The starting design is an antibody Fv, a heavy-chain variable domain paired with a light-chain one, and it has no well-defined place on its target, a DUF6908 domain-containing protein from Planctomycetaceae. Every structure and binding outcome here is computed rather than measured.

Target: MLSKLNKKAEKTFRVLLSDMKLHQSRIIDNSETFMKVHVEVIGKHHKSYVVSVAHYFIQEGDMCCDPDMTFMVNDTGVYPLTFQQAIPPIYQEAARIEDDGVKYAAKLQRDLTRFANDWMSNIQSQQF

Starting design: VH: QVQLVESGGGVVQPGRSLRLSCAASGFTFKVYFDHWVRQTPDRGLEWVAIINSNGRSKFYADSVKGRFTISRDNYKNTLYLQMNSLRAEDTAVYFCARLVFDGFVGSLSEYWGQGTLVTVSS VL: DIQMTQSPSTLSASVGDRVTITCRASQSVSNWLAWYQQKPGKAPKLLIYKASNLETGVPSRFSGSGSGTEFTLTISGLQPDDFVTYYCLQSYKGSTFGQGTKVEIK

In silico complex, binder last:
Amino acid sequence: MLSKLNKKAEKTFRVLLSDMKLHQSRIIDNSETFMKVHVEVIGKHHKSYVVSVAHYFIQEGDMCCDPDMTFMVNDTGVYPLTFQQAIPPIYQEAARIEDDGVKYAAKLQRDLTRFANDWMSNIQSQQF
Amino acid sequence: QVQLVESGGGVVQPGRSLRLSCAASGFTFKVYFDHWVRQTPDRGLEWVAIINSNGRSKFYADSVKGRFTISRDNYKNTLYLQMNSLRAEDTAVYFCARLVFDGFVGSLSEYWGQGTLVTVSS
Amino acid sequence: DIQMTQSPSTLSASVGDRVTITCRASQSVSNWLAWYQQKPGKAPKLLIYKASNLETGVPSRFSGSGSGTEFTLTISGLQPDDFVTYYCLQSYKGSTFGQGTKVEIK
Repeated sequence: MLSKLNKKAEKTFRVLLSDMKLHQSRIIDNSETFMKVHVEVIGKHHKSYVVSVAHYFIQEGDMCCDPDMTFMVNDTGVYPLTFQQAIPPIYQEAARIEDDGVKYAAKLQRDLTRFANDWMSNIQSQQF
Repeated sequence: QVQLVESGGGVVQPGRSLRLSCAASGFTFKVYFDHWVRQTPDRGLEWVAIINSNGRSKFYADSVKGRFTISRDNYKNTLYLQMNSLRAEDTAVYFCARLVFDGFVGSLSEYWGQGTLVTVSS
Repeated sequence: DIQMTQSPSTLSASVGDRVTITCRASQSVSNWLAWYQQKPGKAPKLLIYKASNLETGVPSRFSGSGSGTEFTLTISGLQPDDFVTYYCLQSYKGSTFGQGTKVEIK
């Protein structure tokens, strides 16, 4: 079973997403001390959207993500798909949307969901 | 089947600019990291720059920071290296490379082009 | 950039020998260390990533160990094709190659 954000994390996520449409992006920057939150709707597959949520930082003139995660978003919930970071360069693909369904690595996808629940909690406290 | 092909090398004078291209074909995965690596006989391999598959994260070696720009065009499946303010020490064979991760089987694959020679001399 | 010091620069050995190549980092790179092999006129080939993981298709005579600042590539039972150049690469912060080790036939 594909894992989804808990109710509290989903609420925060949907505040970040707001009413954004495909290919729209925004930056949430309500704190002087905490990292900005970058949100972008990067794809659509049937009734689901693919949304990127990321922190980026500048290190010696280089733009680096820490992290950049993607999520499948629909009426039933918010489901982590991928995780990446720039330093060190890590990429994890826990789920992949295909024409006939979603293929996923169950343990990794649950681990990313646990991380994303905590991350949304941090964003909530830092930006709202 | 899968292939990376560099182009754009040549002989240029110091202070001039050159743009390298790396055309990718046959890849079915959308998740990877691309990088440029250069090599000389006396200094061996030197990593130059890396970019992620969506093009947002970039990182450069200190020796090229501020002078070189890595970029990609995902529609053309092409990686670029814009090299400005070229110096004699930039003379090298430039390779492009792609690190492909398969998150379901946990495997890593790395693909390299053939290299293109850049010579910077007065 | 993080400096990678590779030793030895040149190593003489015979077919069947066990050899060891070392890389030292100027600061911790955790386990983000790779080993590459390069034959003359060819692009580098990844052997080991994350200090100890063999790339697909790499013979088991190659092994890697270490973490933090000191790393070792070991080749157990050298074969004729192994008399080439080896590089380490840190990928913890950007990337930095070592200067290389040429393995030569004795």

Residues are numbered sequentially along each chain, not by an antibody convention.

The first trial pairs heavy-chain S57->L in CDR-H2 with heavy-chain G103->R in CDR-H3. This variant is predicted to underperform the starting design, which remains the current lead. Both mutations add bulk, and one adds charge, but neither design can be placed reliably on the target, so contacts offer no explanation.

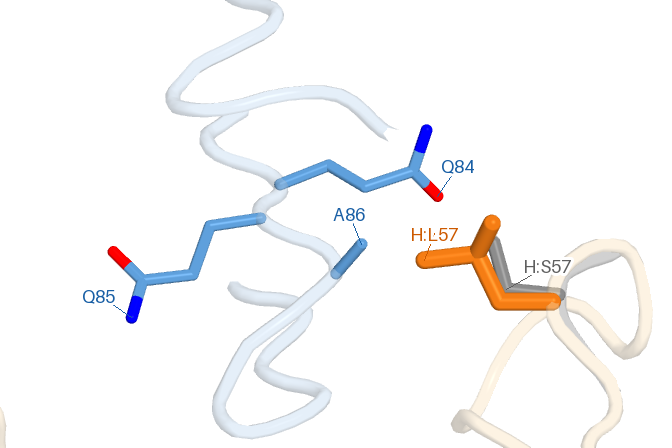
Heavy-chain S57->L near target Q84, Q85 and A86, with the old binder laid onto the new pose; in close-ups the old side chain is gray, the new one orange and the target's residues blue. In every panel, a dashed line is a polar contact in that particular model; the text goes by what most predictions agree on, which may be fewer bonds.

The light-chain Y92->G variant, altered in CDR-L3, gains predicted affinity and becomes the current lead. The binder now settles into a definite pose, with G92 grazing I87 and P88 in a target loop. Glycine has no side chain to contribute, so the benefit plausibly comes from clearing away a bulky ring or freeing the backbone.

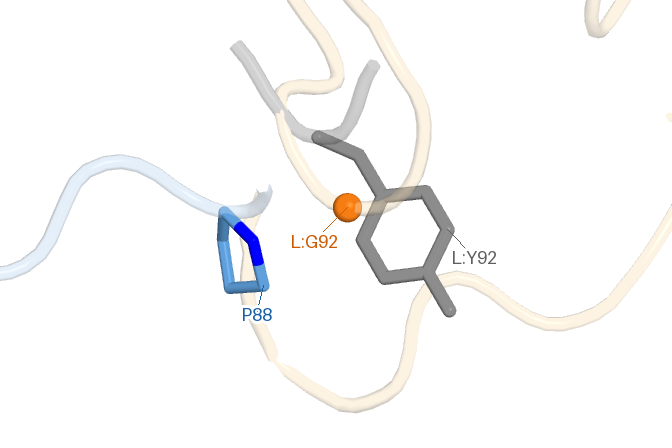
Light-chain Y92->G beside target P88.

Per the model, binding after heavy-chain F59->D moves sharply downward. In the current lead, this CDR-H2 phenylalanine rests against target D62, C64, A86 and I87; with aspartate, the pose becomes uncertain. A short, charged side chain probably covers that largely nonpolar patch poorly, and it may also repel the target's D62.

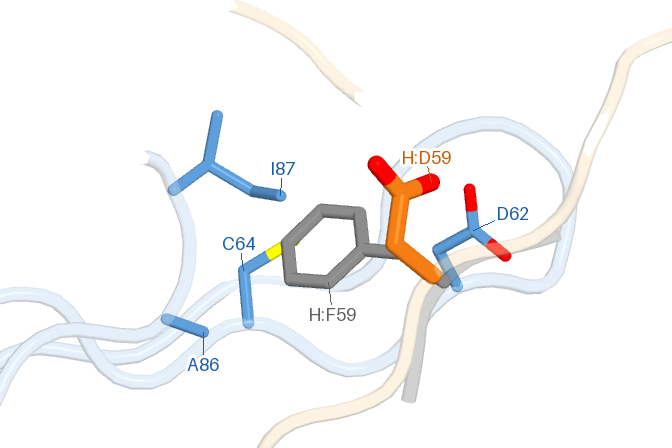
Heavy-chain F59->D, laid onto the earlier design's pose, with target D62, C64, A86 and I87.

Next the binder is changed by heavy-chain N52->M, also in CDR-H2. What follows for predicted binding is severe impairment. The asparagine donates or accepts a hydrogen bond with Q84 on a target strand, whereas the variant has no dependable pose. Methionine is longer and lacks the amide, which suggests that the site needs a polar partner of suitable reach.

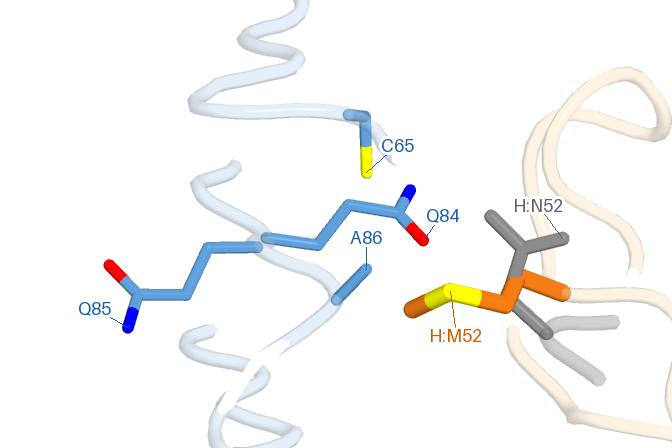
Heavy-chain N52->M with target C65, Q84, Q85 and A86.

Where light-chain W32->L is made, the binder's modelled affinity drops steeply. This CDR-L1 tryptophan lies against target P88 and I90, and with leucine the binder's placement is unresolved. Leucine is still hydrophobic, so that property alone seems insufficient. Proline rings stack well on aromatic faces, and a smaller aliphatic side chain offers no such surface.

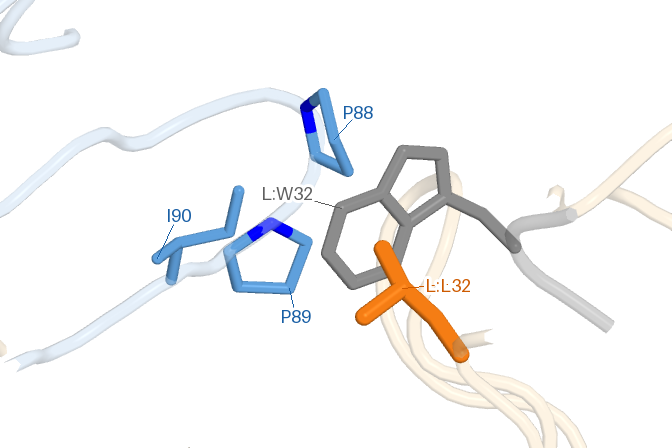
Light-chain W32->L with target P88, P89 and I90.

Should the binder carry heavy-chain F101->N and F104->L together with light-chain S91->T, its affinity is expected to fall. In the current lead, CDR-H3 sets F101 against target I90 and Y91, and F104 against target A95, R96, K103, Y104 and A105. Light-chain S91 only brushes the target's P88 and P89. The variant has no clear pose. Losing two well-packed rings is a likely cause, though the three mutations cannot be judged separately.

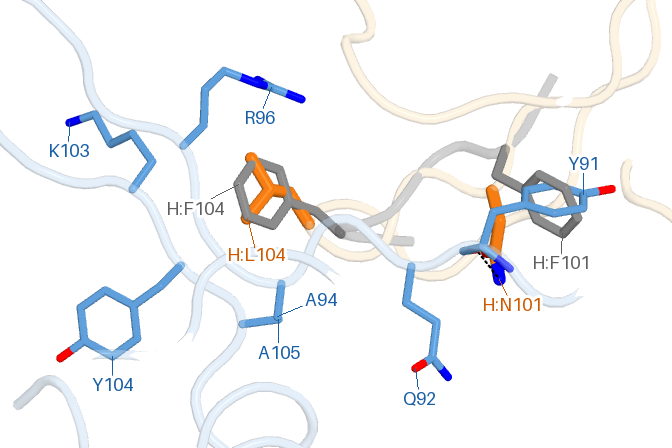
Heavy-chain F104->L and F101->N with target Y91, Q92, A94, R96, K103, Y104 and A105.

The variant with heavy-chain F33->W and R56->K is predicted to underperform the current lead by a wide margin. F33, in CDR-H1, nestles against target Q85, P89 and I90, while R56, in CDR-H2, lightly touches target H38, M63, C64 and C65. Both mutations look conservative, yet the pose no longer holds. Tryptophan may overfill the space, or lysine may fail to replace arginine's broad, flat tip.

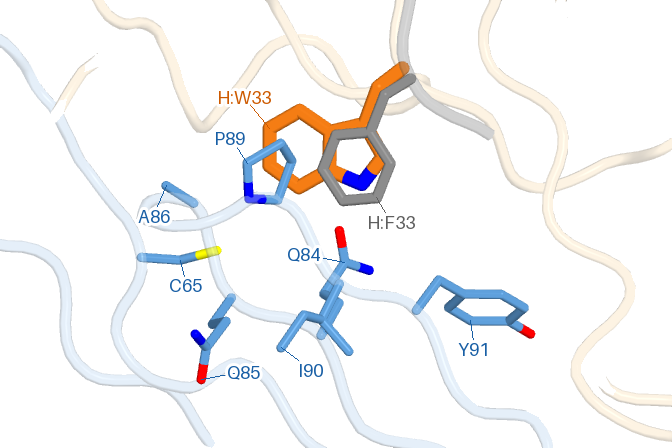
Heavy-chain F33->W with target C65, Q84, Q85, A86, P89, I90 and Y91.

With light-chain W32->V and K93->V, the binder loses predicted affinity. The tryptophan's packing against target P88 and I90 is removed, along with the lysine's glancing contact with target I87, and no reliable pose emerges. This agrees with the earlier leucine result in suggesting a need for a broad ring at light-chain 32, although the second mutation clouds the comparison.

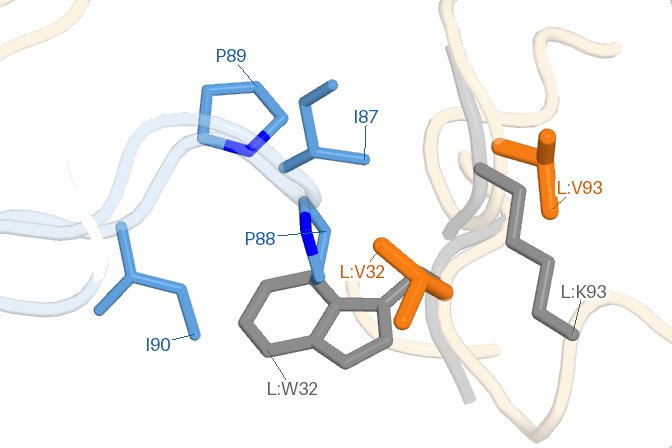
Light-chain W32->V and K93->V with target I87, P88, P89 and I90.

After heavy-chain N52->S, F104->L and S109->R, computed binding moves downward, and the pose is again uncertain. Serine may be too short to keep asparagine's hydrogen bond to target Q84, and leucine may cover less of the patch around target Y104. S109, in CDR-H3, has no lasting target contact to lose. Any of the three mutations could contribute.

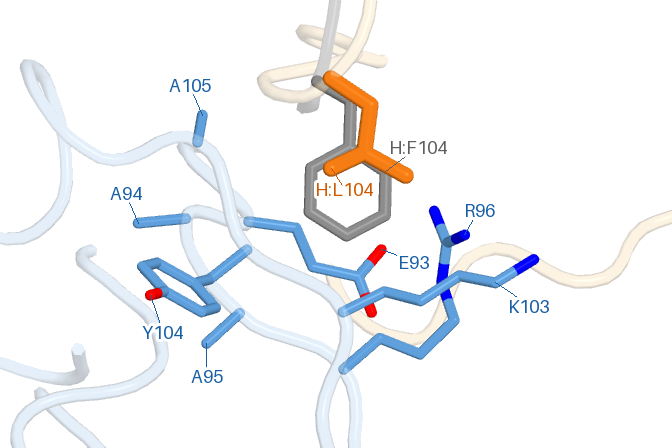
Heavy-chain F104->L with target E93, A94, A95, R96, K103, Y104 and A105.

The next trial combines heavy-chain V31->A in CDR-H1 with heavy-chain G106->H in CDR-H3. What follows is a large predicted enhancement, and this variant becomes the current lead. The contacts do not explain it: residue 31 meets target Y91 before and after, and residue 106 makes no consistent contact in either form. Alanine might fit more comfortably against the tyrosine, or replacing glycine might stiffen CDR-H3.

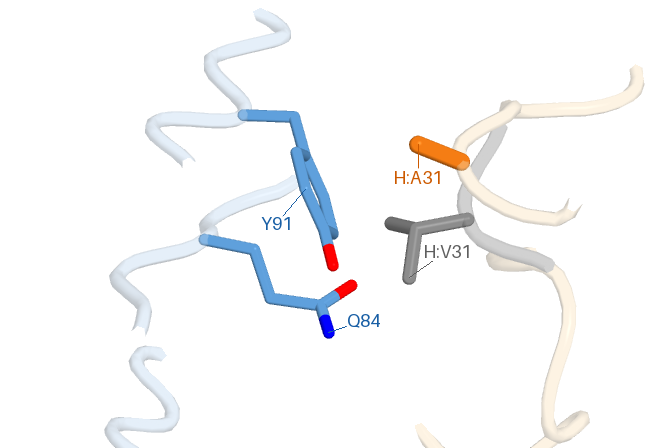
Heavy-chain V31->A with target Q84 and Y91.

Where heavy-chain F29->S is made, predicted affinity climbs, and the mutation is carried forward. Neither side chain at this CDR-H1 position keeps contact with the target, and elsewhere heavy-chain F59 loses its contact with target C64. Nothing here accounts for a gain. Residue 29 commonly points inward and supports its loop, so an indirect change in loop shape is possible.

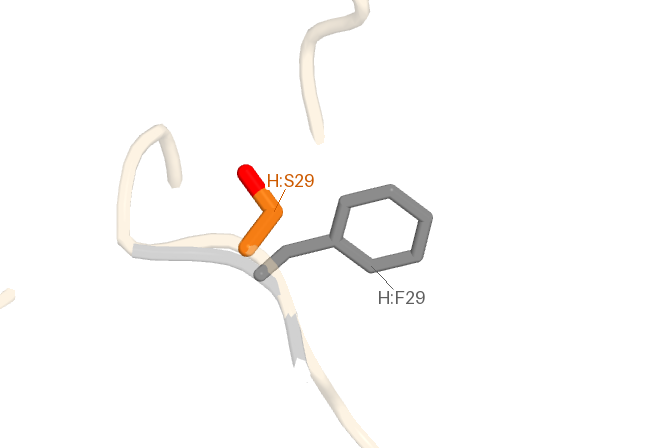
Heavy-chain F29->S, with no target residue close enough to be drawn.

Should the binder carry heavy-chain S109->R alone, its affinity is expected to fall sharply. Like serine, the arginine makes no steady contact with the target. Elsewhere, heavy-chain F59 picks up contacts with target Q59 and C64, while heavy-chain D62 comes close to target E60. The binder may have shifted in a way that brings these like charges together, though the link is indirect.

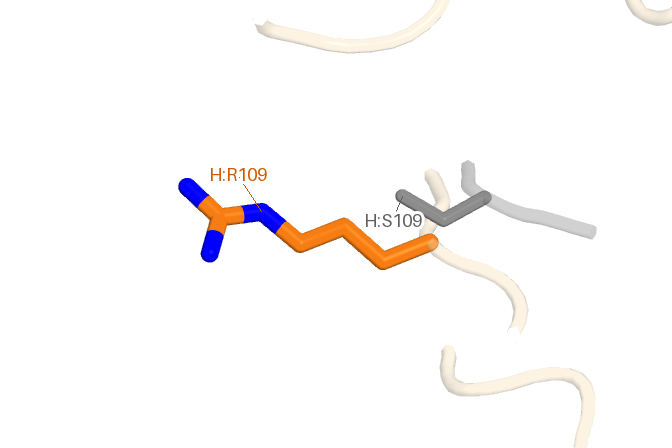
Heavy-chain S109->R, with no target residue close enough to be drawn.

The variant with heavy-chain L99->Q and V105->D plus light-chain S95->F is predicted to outperform the current lead, and replaces it. In CDR-H3, glutamine keeps leucine's contact with target P89, and residue 105 still has no steady partner. In CDR-L3, the new phenylalanine reaches target I87 and P89, where serine made no lasting contact.

Elsewhere, heavy-chain F59 regains target C64, and heavy-chain H106 now leans on target Q92 and hydrogen-bonds to the backbone of target E93. An extra ring on the nonpolar loop is an attractive explanation, but the credit belongs to the three mutations as a set.

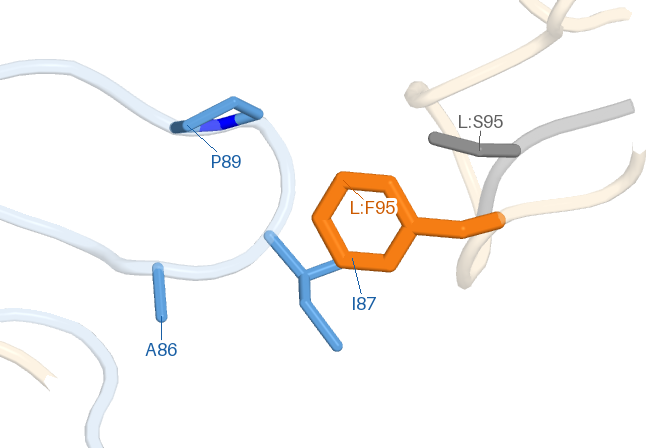
Light-chain S95->F with target A86, I87 and P89.

With heavy-chain F59->Y and F104->R, the binder loses much of its predicted affinity. Tyrosine keeps the contacts with target C64, A86 and I87, adds target F57 and D66, and hydrogen-bonds to the latter. Arginine, however, gives up the whole patch that F104 covers, spanning target E93 to R96 and K103 to A105. Heavy-chain H106 also lets go of target Q92 and E93.

The contacts point toward residue 104, where a positive charge may be unwelcome beside the target's R96 and K103. Neither mutation is tested alone, so this remains an inference.

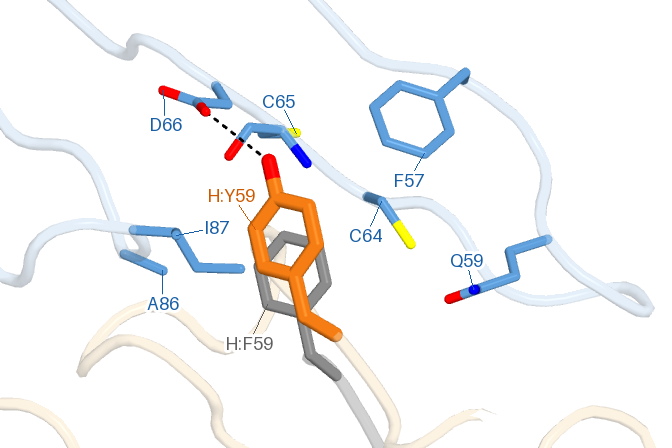
Heavy-chain F59->Y with target F57, Q59, C64, C65, D66, A86 and I87.

Per the model, binding after heavy-chain A31->V, which restores the starting residue, moves far downward. Both side chains touch target Y91, but with valine, heavy-chain H106 loses its hydrogen bond to the backbone of target E93. This single mutation shows that alanine is preferred in this background. Valine's branched side chain may hold the target slightly away, disturbing CDR-H3 in turn.

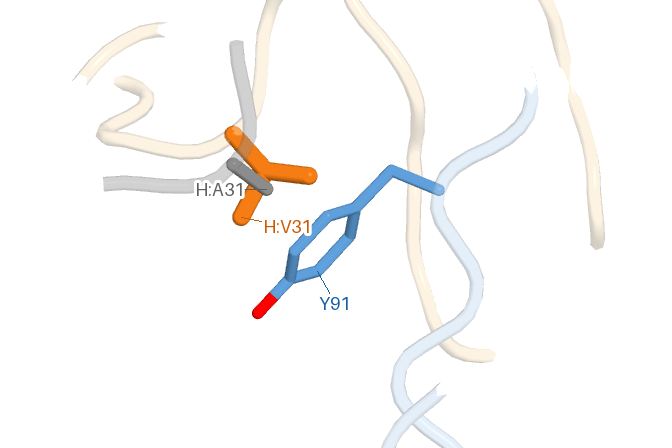
Heavy-chain A31->V beside target Y91.

The best design overall is the one from the thirteenth trial. It carries heavy-chain F29->S, V31->A, L99->Q, V105->D and G106->H, with light-chain Y92->G and S95->F. It is predicted to bind far better than the starting design, and its interface is modelled with confidence.

Final design: VH: QVQLVESGGGVVQPGRSLRLSCAASGFTSKAYFDHWVRQTPDRGLEWVAIINSNGRSKFYADSVKGRFTISRDNYKNTLYLQMNSLRAEDTAVYFCARQVFDGFDHSLSEYWGQGTLVTVSS VL: DIQMTQSPSTLSASVGDRVTITCRASQSVSNWLAWYQQKPGKAPKLLIYKASNLETGVPSRFSGSGSGTEFTLTISGLQPDDFVTYYCLQSGKGFTFGQGTKVEIK

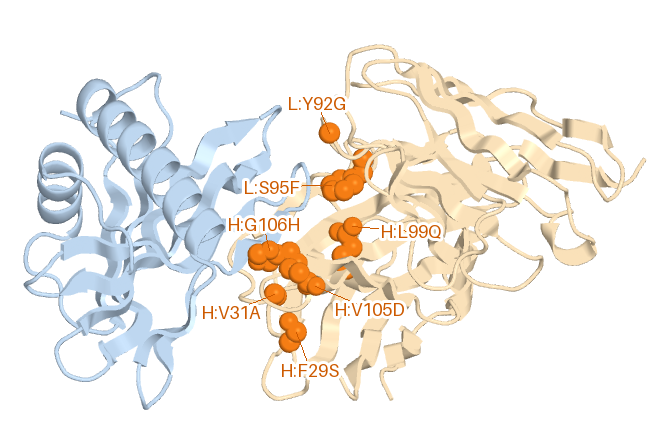
The whole final complex, with the target pale blue, the binder pale orange and side chains that differ from the start as orange spheres.

For this target, the predictions favor aromatic side chains around the nonpolar stretch from A86 to Y91. Heavy-chain F33, F59 and F101 and light-chain W32 and F95 supply them, with heavy-chain I50 and Q99 and light-chain S91 filling in. Heavy-chain F104 covers a second patch around the target's A95 and Y104. Single mutations support the rings at heavy-chain 59 and light-chain 32; evidence for the others comes from contacts and combined mutations.

Small residues are favored at heavy-chain 31, against the target's Y91, and at light-chain 92, beside its P88. Polar contacts complete the modelled interface: heavy-chain N52 bonds to target Q84, heavy-chain R56 forms a salt bridge with target E40, the heavy-chain Y60 backbone bonds to target D62, and heavy-chain H106 bonds to the backbone of target E93.

The predictions argue against trading the contacting rings for aliphatic or charged side chains, replacing the amide at heavy-chain 52, or putting valine at heavy-chain 31. Positions without direct contact also deserve care, since serine is favored over phenylalanine at heavy-chain 29 and over arginine at heavy-chain 109.